Computed mutational series for a minibinder against a Kyrpidia FlgN family protein

The target is a FlgN family protein from Kyrpidia, and the binder is a minibinder of 93 residues.

Target sequence: MSLDKEGLLAVLHTQQGLLKRMSDLGEDILRAAGEEDAVQRVMTLSDTRKEVFEQLREVMSPEDLRLAALLDHPDPEIRDAAGQVKDQFEAVMEQDRRLQQTFVNLLGKVGDTLLGLQQSLKVEKTYRQGGGTPDGVFFDRRR

Starting binder sequence: EEEEDEEFEERIRELREEVREVLEEPDEDPEKKEILEKIKEALEYILIAFEEIKDFGDFRGFIFGGEPSEEGLEEFEEEAEEEEREEEEEEEE

Computed backbone of the complex, before any changes:
């Protein structure tokens, strides 16, 4: 089903709006990453951003609605609007590079927490079990 | 950077397995168990978010050209070169 000019402009405005929502959510994620309880807030925002991306995928995937087609459209108004969508798309990709570093940093924090917990559990287990063996001196002496 | 991405995903999977093993052991400390459950959830979310970033990057190739039939092979090579050039021009950061 082909769209006329008015319909194509409406789709392009929708694409741009969804990309702006992804960008706004991406900035919220970057901001939240520096806060206490960063992991949970970042993940909630990321889920919302994923939902927006799924909507964007629907309105950009049809062959006549892809940027490859619209950037070469004979109507200069369509080309201009497609160029704005392209610019916003590339801005989101640049933001994604920063987000990727944010997720690397968050993984490091989660890993440090796990390591600390594992070390605490090992110390507790060894102390309670008499120094690291099941037949350890502490166990026998405490019975 | 594709090797780095694979290492990152593998690291997440390793951490998820470590958490799973600790959670399977009997533990009388419910506070530590709650923390481990939150770590497990965080690892899953981080992996999903990372995969979403990769999916968005893959989507760019699709909407700028994709991989169509015979004509697409020639266009694909040109679009790859153009994409690389545009990234370099936008590199102000």
């Amino acid at each position: 089903m082909s769209l006329d000019k008015e319909g194509l402009l409406a789709v392009l405005h929708t694409q741009q709006g969804l990309l702006k929502r992804m960008s706004d959510l991406g900035e919220d994620i970057l901001r939240a990453a520096g806060e206490e309880d960063a992991v949970q807030r970042v993940m909630t925002l990321s889920d919302t951003r994923k939902e927006v991306f799924e909507q964007l995928r629907e309105v950009m995937s049809p062959e006549d609605l892809r940027l490859a087609a619209l950037l070469d459209h004979p109507d200069p108004e369509i080309r201009d609007a497609a160029g704005q969508v392209k610019d916003q798309f590339e801005a989101v990709m640049e933001q994604d590079r920063r987000l990727q570093q944010t997720f690397v940093n968050l993984l490091g924090k989660v890993g440090d927490t796990l390591l600390g917990l594992q070390q605490s559990l090992k110390v507790e287990k060894t102390y309670r079990q008499g120094g690291g063996t099941p037949d350890g001196v502490f166990f026998d002496r405490r019975r | 950077e594709e090797e780095e991405d694979e290492e990152f995903e593998e690291r997440i999977r390793e951490l998820r397995e470590e958490v799973r093993e600790v959670l399977e052991e009997p533990d009388e400390d419910p506070e530590k168990k709650e923390i481990l459950e939150k770590i497990k959830e965080a690892l899953e979310y981080i992996l999903i978010a990372f995969e979403e970033i990769k999916d968005f990057g893959d989507f760019r190739g699709f909407i700028f050209g994709g991989e169509p039939s015979e004509e697409g092979l020639e266009e694909f090579e040109e679009e790859a070169e153009e994409e690389e050039r545009e990234e370099e021009e936008e590199e102000e950061e």

The structures and the binding outcomes described here all come from structure prediction; none has been measured.

The first mutant carries phenylalanine 8 to isoleucine, lysine 32 to phenylalanine and phenylalanine 56 to tryptophan, and on prediction it looks like a step backward from the starting design, which stays the incumbent. Phe8, on the binder's first helix, packs on the target's Phe103, Val104 and Leu107; Ile8 keeps only weak contact with the last two. On the second helix, Phe32 still packs on Leu117 and Leu121 but gives up the salt bridge of Lys32 with Glu124. Trp56 largely keeps the contacts of Phe56 and adds a hydrogen bond to Asp96. The lost charge pairing may contribute, though the three mutations are not separated.

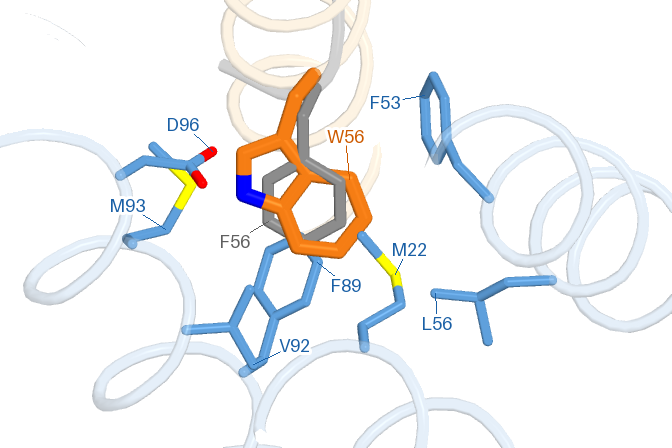
Close-up of phenylalanine 56 to tryptophan, with the old side chain in gray, the new one in orange and the target's Met22, Phe53, Leu56, Phe89, Val92, Met93 and Asp96 in blue. Throughout, dashed lines are the polar contacts of just the one model drawn; the text follows the consensus of the predictions, so the two can differ.

Binding to the target is next examined for leucine 15 to lysine, leucine 36 to valine and phenylalanine 59 to methionine, and the predicted result is a loss relative to the incumbent, which is retained. Leu15 packs on the target's Leu107 and Gly111 from the first helix, whereas Lys15 makes only slight contact there. On the second helix, Val36 has a looser hold on Leu117 than Leu36 had. Met59 stays against Phe53 and Met60 but loses Arg57 and Phe89. A likely reason is poorer packing, since a charged or smaller side chain fills a greasy surface less well.

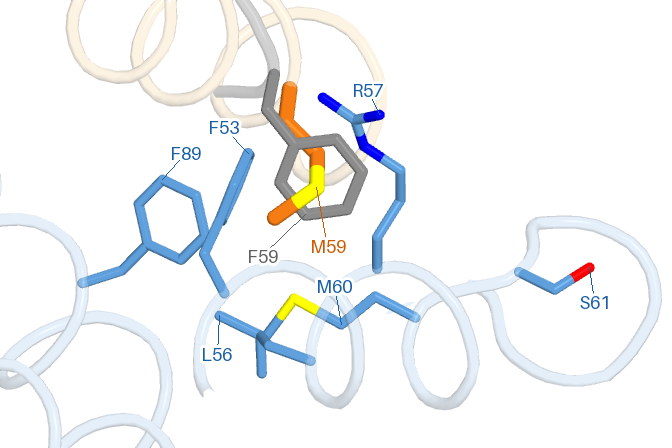
Close-up of phenylalanine 59 to methionine, with the target's Phe53, Leu56, Arg57, Met60, Ser61 and Phe89.

Versus the incumbent, the mutant with phenylalanine 8 to leucine, isoleucine 12 to leucine, glutamate 25 to aspartate and phenylalanine 56 to leucine is predicted to be much the weaker binder, and it is set aside. In the incumbent, Phe8 and Ile12 line the first helix against the target's Leu107, Glu25 lightly touches Lys125 from the loop between the helices, and Phe56 sits among Met22, Phe53, Phe89 and Met93. The model gives no dependable placement for the mutant, so its new contacts cannot be described, nor the fault assigned to any one mutation.

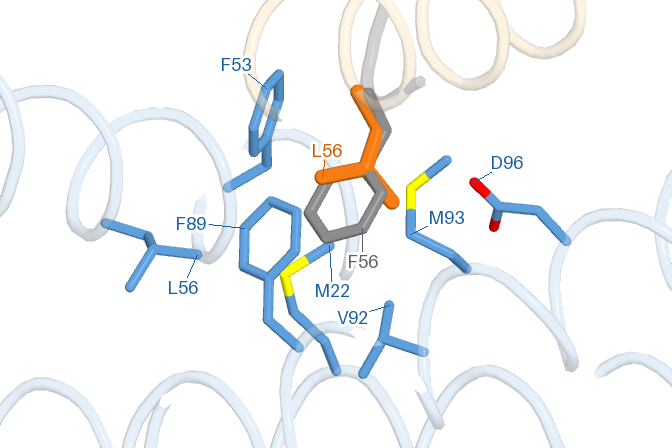
Close-up of phenylalanine 56 to leucine, with the target's Met22, Phe53, Leu56, Phe89, Val92, Met93 and Asp96.

In silico, the affinity of the arginine 11 to glutamate, phenylalanine 62 to glutamate and glutamate 86 to lysine mutant declines relative to the incumbent, which remains the starting design. Residue 11, on the first helix, packs on the target's Leu107 with either side chain. Residue 86 lies in the C-terminal tail, without steady target contact before or after. The visible change is near the end of the second helix, where Phe62 packs on Ser61 and Arg66 but Glu62 only grazes them. Losing the broad aromatic surface probably matters more than any attraction between Glu62 and Arg66.

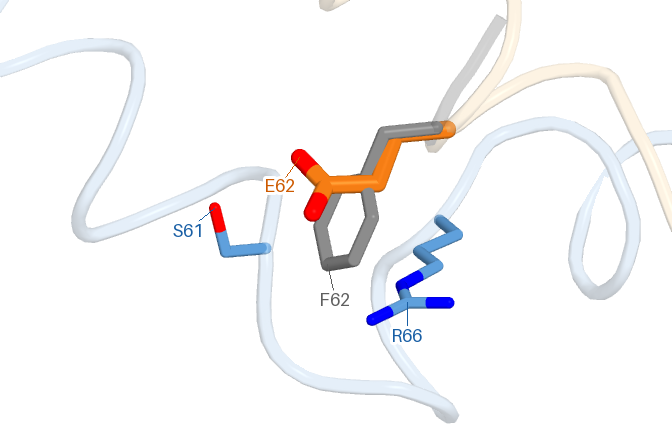
Close-up of phenylalanine 62 to glutamate, with the target's Ser61 and Arg66.

Predicted binding of the target by this binder after aspartate 27 to proline, leucine 43 to alanine and glutamate 90 to leucine remains comparable, so the incumbent is not replaced. Pro27, in the loop between the helices, packs on the target's Leu121, which Asp27 does not reach steadily. On the second helix, Leu43 packs on Val110, while the shorter Ala43 has no steady contact. Residue 90 stays clear of the target. The new loop contact may offset the one lost at position 43, but the set does not prove it.

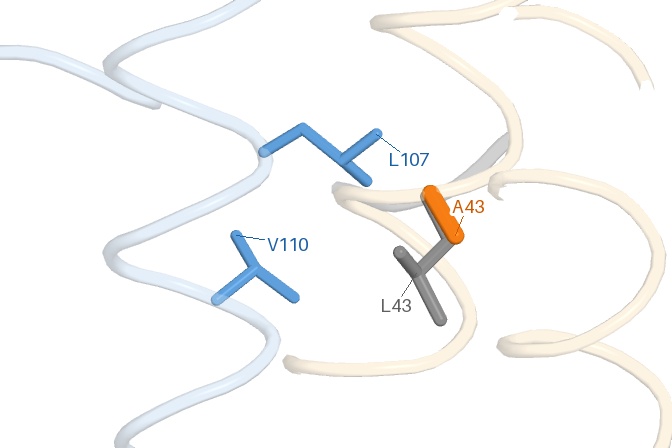
Close-up of leucine 43 to alanine, with the target's Leu107 and Val110.

On prediction, the phenylalanine 8 to methionine, valine 22 to isoleucine, alanine 49 to valine and phenylalanine 56 to glutamine mutant looks like a step backward, and the incumbent holds. Met8 keeps the target's Val104 and Leu107 but not Phe103. Ile22, late in the first helix, packs on Leu121 more firmly than Val22, and Val49 stays against Phe103. Gln56 packs on Phe53 alone, where Phe56 also covers Met22, Phe89 and Met93. A polar side chain in that greasy pocket is a plausible cost.

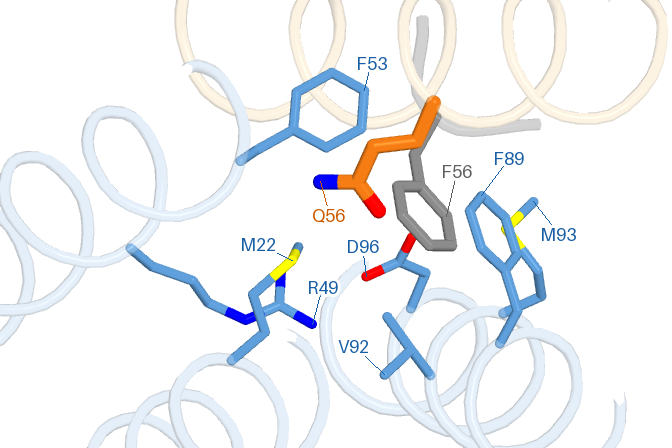
Close-up of phenylalanine 56 to glutamine, with the target's Met22, Arg49, Phe53, Phe89, Val92, Met93 and Asp96.

Binding is then examined for phenylalanine 8 to alanine, leucine 15 to alanine and valine 19 to threonine, three mutations along the first helix, and the predicted result is a large loss relative to the incumbent, which is kept. Ala8 touches only the target's Val104, without the Phe103 and Leu107 contacts of Phe8. Ala15 gives up Leu107 and Gly111 for a faint contact with Leu114. Thr19 still packs on Leu114, as Val19 does. The combined shrinkage of this helix's greasy face probably contributes.

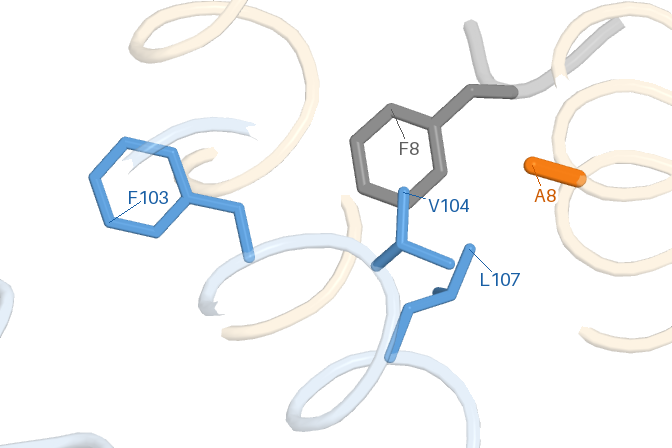
Close-up of phenylalanine 8 to alanine, with the target's Phe103, Val104 and Leu107.

Versus the incumbent, the mutant with aspartate 5 to glutamate, arginine 11 to methionine and glutamate 18 to phenylalanine is probably the weaker binder by prediction, and it is not carried forward. All three residues lie on the first helix and keep their main partners: Glu5 hydrogen-bonds to the target's Gln100 as Asp5 does, Met11 packs on Leu107, and Phe18 packs on Leu114. Nearby, the unchanged Phe8 loses Phe103. The contacts do not clearly explain the decline.

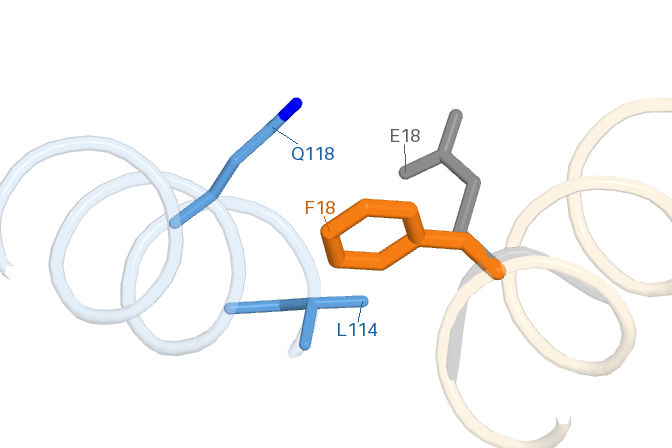
Close-up of glutamate 18 to phenylalanine, with the target's Leu114 and Gln118.

In silico, the affinity of the glutamate 18 to aspartate, valine 22 to leucine and glutamate 67 to leucine mutant improves over the incumbent, and this design takes its place. On the first helix, Asp18 is shorter and only brushes the target's Leu114 and Gln118, where Glu18 packs on Leu114. Leu22 packs on Gln118, while Val22 makes slight contact with Gln118 and Leu121. Residue 67, in the loop after the second helix, has no steady contact either way. The unchanged Leu15 gains Leu114. Fuller greasy contact along the first helix may help, but the mutations are not isolated.

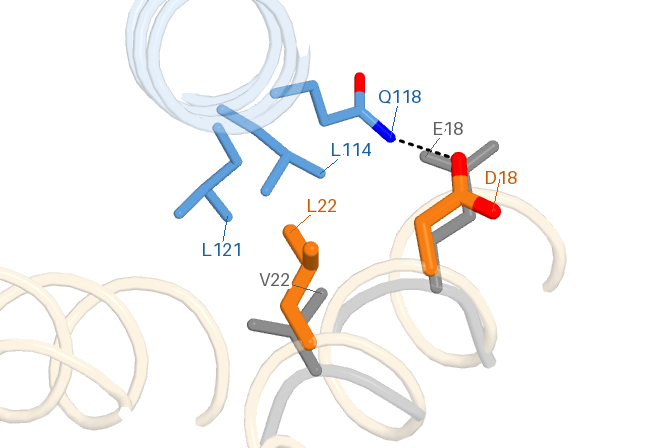
Close-up of valine 22 to leucine and glutamate 18 to aspartate, with the target's Leu114, Gln118 and Leu121.

Predicted binding of the target by this binder after phenylalanine 8 to methionine, alanine 49 to phenylalanine, phenylalanine 62 to tryptophan and leucine 73 to tyrosine deteriorates, and the new incumbent stays. Met8 again drops the target's Phe103. Phe49, mid-way along the second helix, adds Leu99 to the Phe103 contact of Ala49, but the neighboring Ile53 loses both of those residues. Trp62 keeps Ser61 and Arg66, and residue 73 is away from the interface. The larger side chain at 49 may displace Ile53 from its partners.

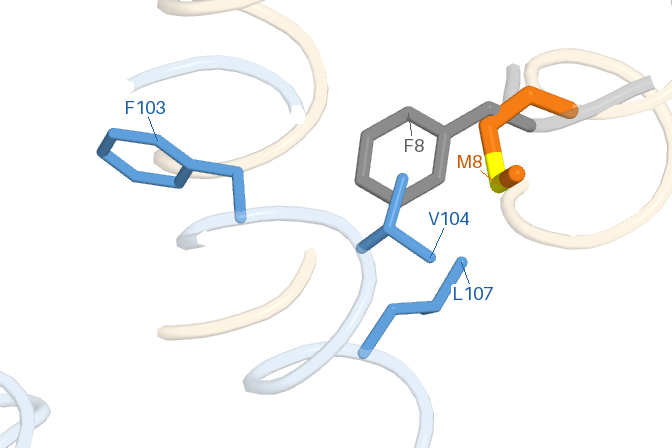
Close-up of phenylalanine 8 to methionine, with the target's Phe103, Val104 and Leu107.

On prediction, the leucine 22 to tryptophan, isoleucine 39 to tryptophan and tyrosine 45 to leucine mutant looks like a large step backward, leaving the incumbent in place. Before mutation, Leu22 packs on the target's Gln118, Ile39 on the second helix packs on Val110, Thr113 and Leu114, and Tyr45 packs on Met43. No reliable arrangement emerges for the mutant, so its contacts are unknown. Two much larger tryptophans may be hard to fit between the helices and the target, but this remains a guess.

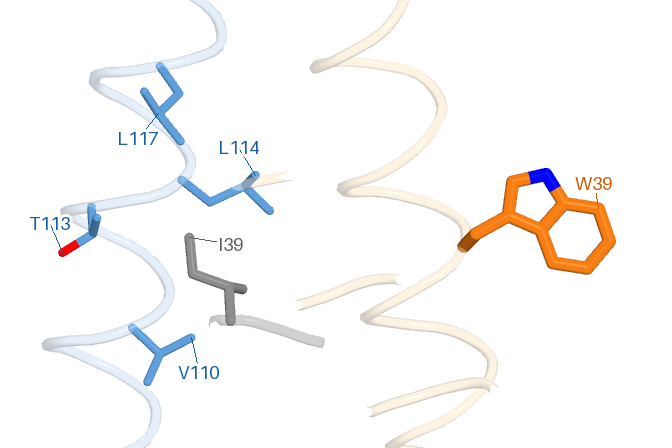
Close-up of isoleucine 39 to tryptophan, laid onto the earlier design's pose, with the target's Val110, Thr113, Leu114 and Leu117.

Binding is examined next for isoleucine 39 to phenylalanine, leucine 43 to isoleucine and isoleucine 63 to leucine, all on the second helix, and the predicted result is a large loss relative to the incumbent, which is retained. Phe39 keeps all three partners of Ile39. Ile43 leaves the target's Val110 for a faint touch on Leu107. Leu63 holds Met60 and Phe89 but loses Leu67, together with the backbone hydrogen bonds that residue 63 makes with Leu67 and Ala68. That lost anchoring is a reasonable suspect, although three mutations share the result.

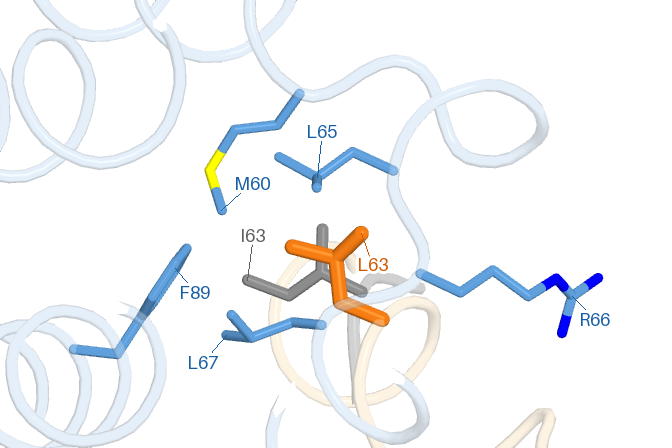
Close-up of isoleucine 63 to leucine, with the target's Met60, Leu65, Arg66, Leu67 and Phe89.

Versus the incumbent, the mutant with aspartate 5 to tyrosine, phenylalanine 59 to histidine and leucine 67 to phenylalanine is predicted to be the weaker binder, and it goes no further. Tyr5 loses the slight contact of Asp5 with the target's Gln100, and residue 67 remains off the target. On the second helix, His59 packs on Arg57 alone, whereas Phe59 also covers Phe53, Met60 and Phe89. The smaller, more polar ring probably suits these greasy neighbors less well.

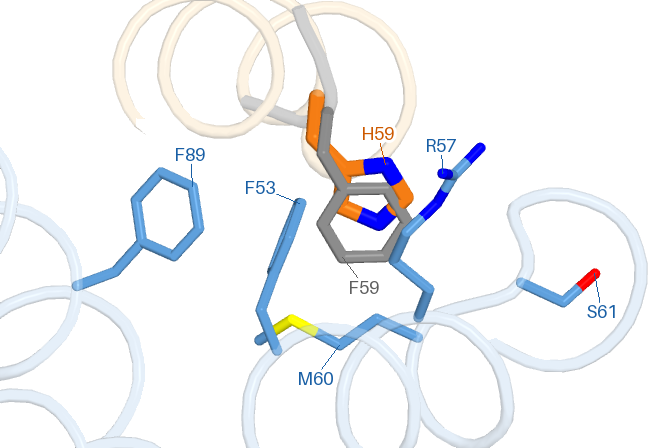
Close-up of phenylalanine 59 to histidine, with the target's Phe53, Arg57, Met60, Ser61 and Phe89.

In silico, the affinity of the glutamate 28 to aspartate, leucine 36 to tyrosine, phenylalanine 56 to methionine and isoleucine 63 to leucine mutant declines sharply relative to the incumbent, which stands. Residue 28 barely meets the target's Leu121 in either form, and Tyr36 still packs on Leu117. Met56 keeps most of the pocket around Met22, Phe53, Phe89 and Met93. Leu63 once more loses Leu67 and the backbone hydrogen bonds to Leu67 and Ala68, which may again be costly.

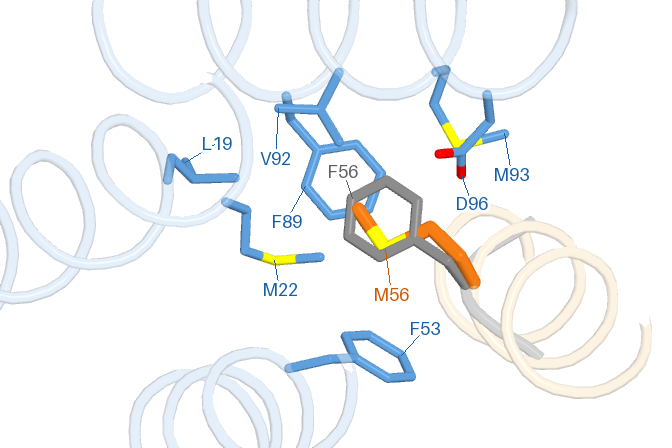
Close-up of phenylalanine 56 to methionine, with the target's Leu19, Met22, Phe53, Phe89, Val92, Met93 and Asp96.

Predicted binding of the target by this binder after phenylalanine 8 to leucine, phenylalanine 50 to arginine, arginine 60 to aspartate and glycine 66 to leucine deteriorates greatly, and the incumbent is unchanged. Leu8 packs on the target's Leu107 only. Arg50 hardly touches Gln100, on which Phe50 packs. Asp60 stays against Phe89 and Met93 but loses the salt bridge of Arg60 with Glu90. Residue 66 makes no steady contact. Placing a negative charge near Glu90 is probably unfavorable.

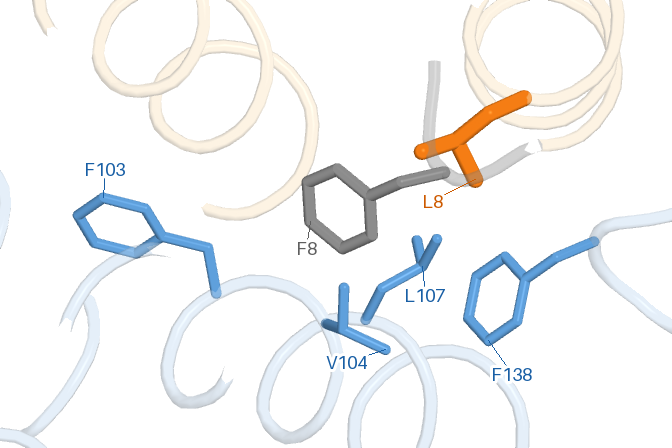
Close-up of phenylalanine 8 to leucine, with the target's Phe103, Val104, Leu107 and Phe138.

On prediction, the isoleucine 39 to alanine, arginine 60 to isoleucine and phenylalanine 64 to tyrosine mutant looks like a step backward, so the incumbent continues. Ala39 only skims the target's Val110 and Leu114, where Ile39 packs well. Ile60 keeps Phe89 and Met93 but, being uncharged, cannot pair with Glu90. Tyr64, at the end of the second helix, keeps Leu67 and loses Lys86. The smaller residue at 39 and the missing charge at 60 are both plausible contributors.

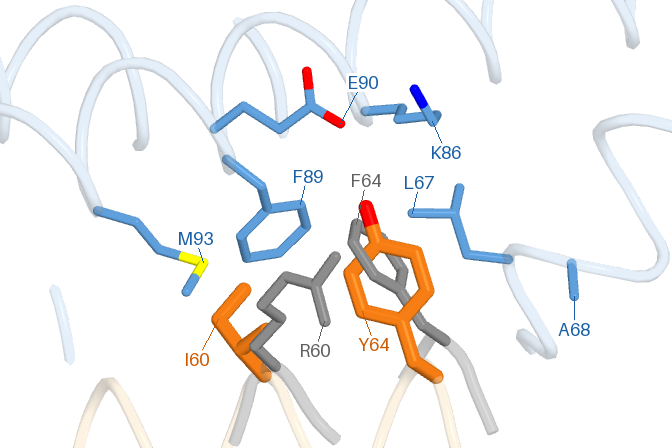
Close-up of phenylalanine 64 to tyrosine and arginine 60 to isoleucine, with the target's Leu67, Ala68, Lys86, Phe89, Glu90 and Met93.

Binding is examined for phenylalanine 8 to glutamate, isoleucine 12 to alanine, lysine 32 to arginine and phenylalanine 56 to isoleucine, and the predicted result is a gain over the incumbent, which this design replaces. Glu8 packs on the target's Val104 alone, and Ala12 still meets Leu107. Arg32 preserves both the packing on Leu117 and Leu121 and the salt bridge with Glu124. Ile56 is smaller than Phe56 but stays on Met22, Phe53 and Phe89. The contacts do not show why fewer of them should be better; at least the key charge pair and a greasy residue at 56 are kept.

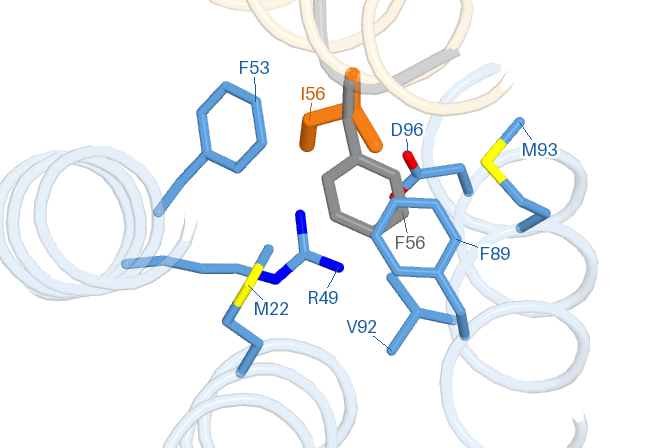
Close-up of phenylalanine 56 to isoleucine, with the target's Met22, Arg49, Phe53, Phe89, Val92, Met93 and Asp96.

Versus the incumbent, the mutant with glutamate 8 to isoleucine, aspartate 18 to methionine, aspartate 55 to valine and isoleucine 56 to lysine is probably the weaker binder by prediction, and the incumbent is kept. Ile8 packs on the target's Val104 as Glu8 does, Met18 gains packing on Leu114, Leu115 and Gln118, and residue 55 only grazes Phe53. Lys56 forms a salt bridge with Asp96 but loses Phe89 and lies near the like-charged Arg49. That repulsion may offset the new pairing.

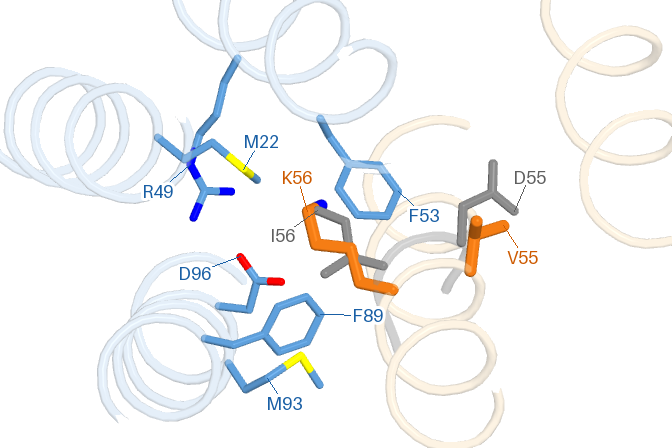
Close-up of isoleucine 56 to lysine and aspartate 55 to valine, with the target's Met22, Arg49, Phe53, Phe89, Met93 and Asp96.

The best design overall is therefore the one that introduces Glu8, Ala12, Arg32 and Ile56 while retaining Asp18, Leu22 and Leu67 from the earlier gain.

Final binder sequence: EEEEDEEEEERARELREDVRELLEEPDEDPERKEILEKIKEALEYILIAFEEIKDIGDFRGFIFGGLPSEEGLEEFEEEAEEEEREEEEEEEE

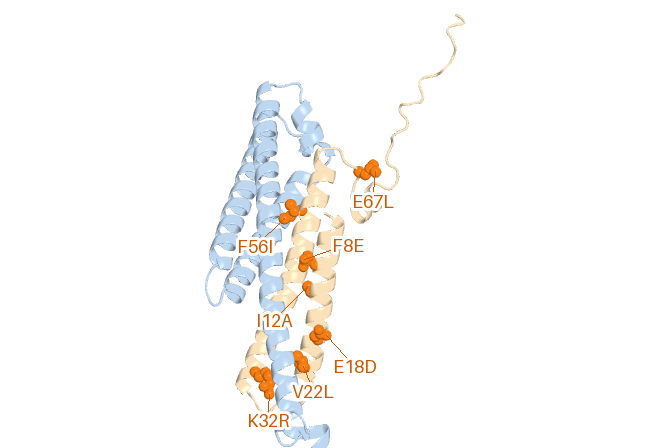
The whole final complex, with the target in pale blue, the binder in pale orange and the side chains that differ from the start as orange spheres.

Taken together, the predictions favor a binder whose second helix carries most of the interface. Position 39 favors isoleucine against the target's Val110, Thr113 and Leu114; alanine, phenylalanine and tryptophan all occur in weaker mutants. Position 59 favors phenylalanine among Phe53, Arg57, Met60 and Phe89, and position 63 favors isoleucine, with its backbone link to the target. Position 56 calls for a greasy side chain, with isoleucine in the best design, though not every greasy choice does well. Positive charge is favored at 60, facing Glu90, and at 32, facing Glu124. On the first helix, leucine at 15 and 22 is favored, while positions 8 and 12 tolerate glutamate and alanine in the best combination. What to avoid is polar or charged replacement at 56 and 59, loss of the positive charge at 32 or 60, and the assumption that added bulk or contact brings added affinity. Because mutations are always tested in groups, these remain tendencies for each position, not proven single effects.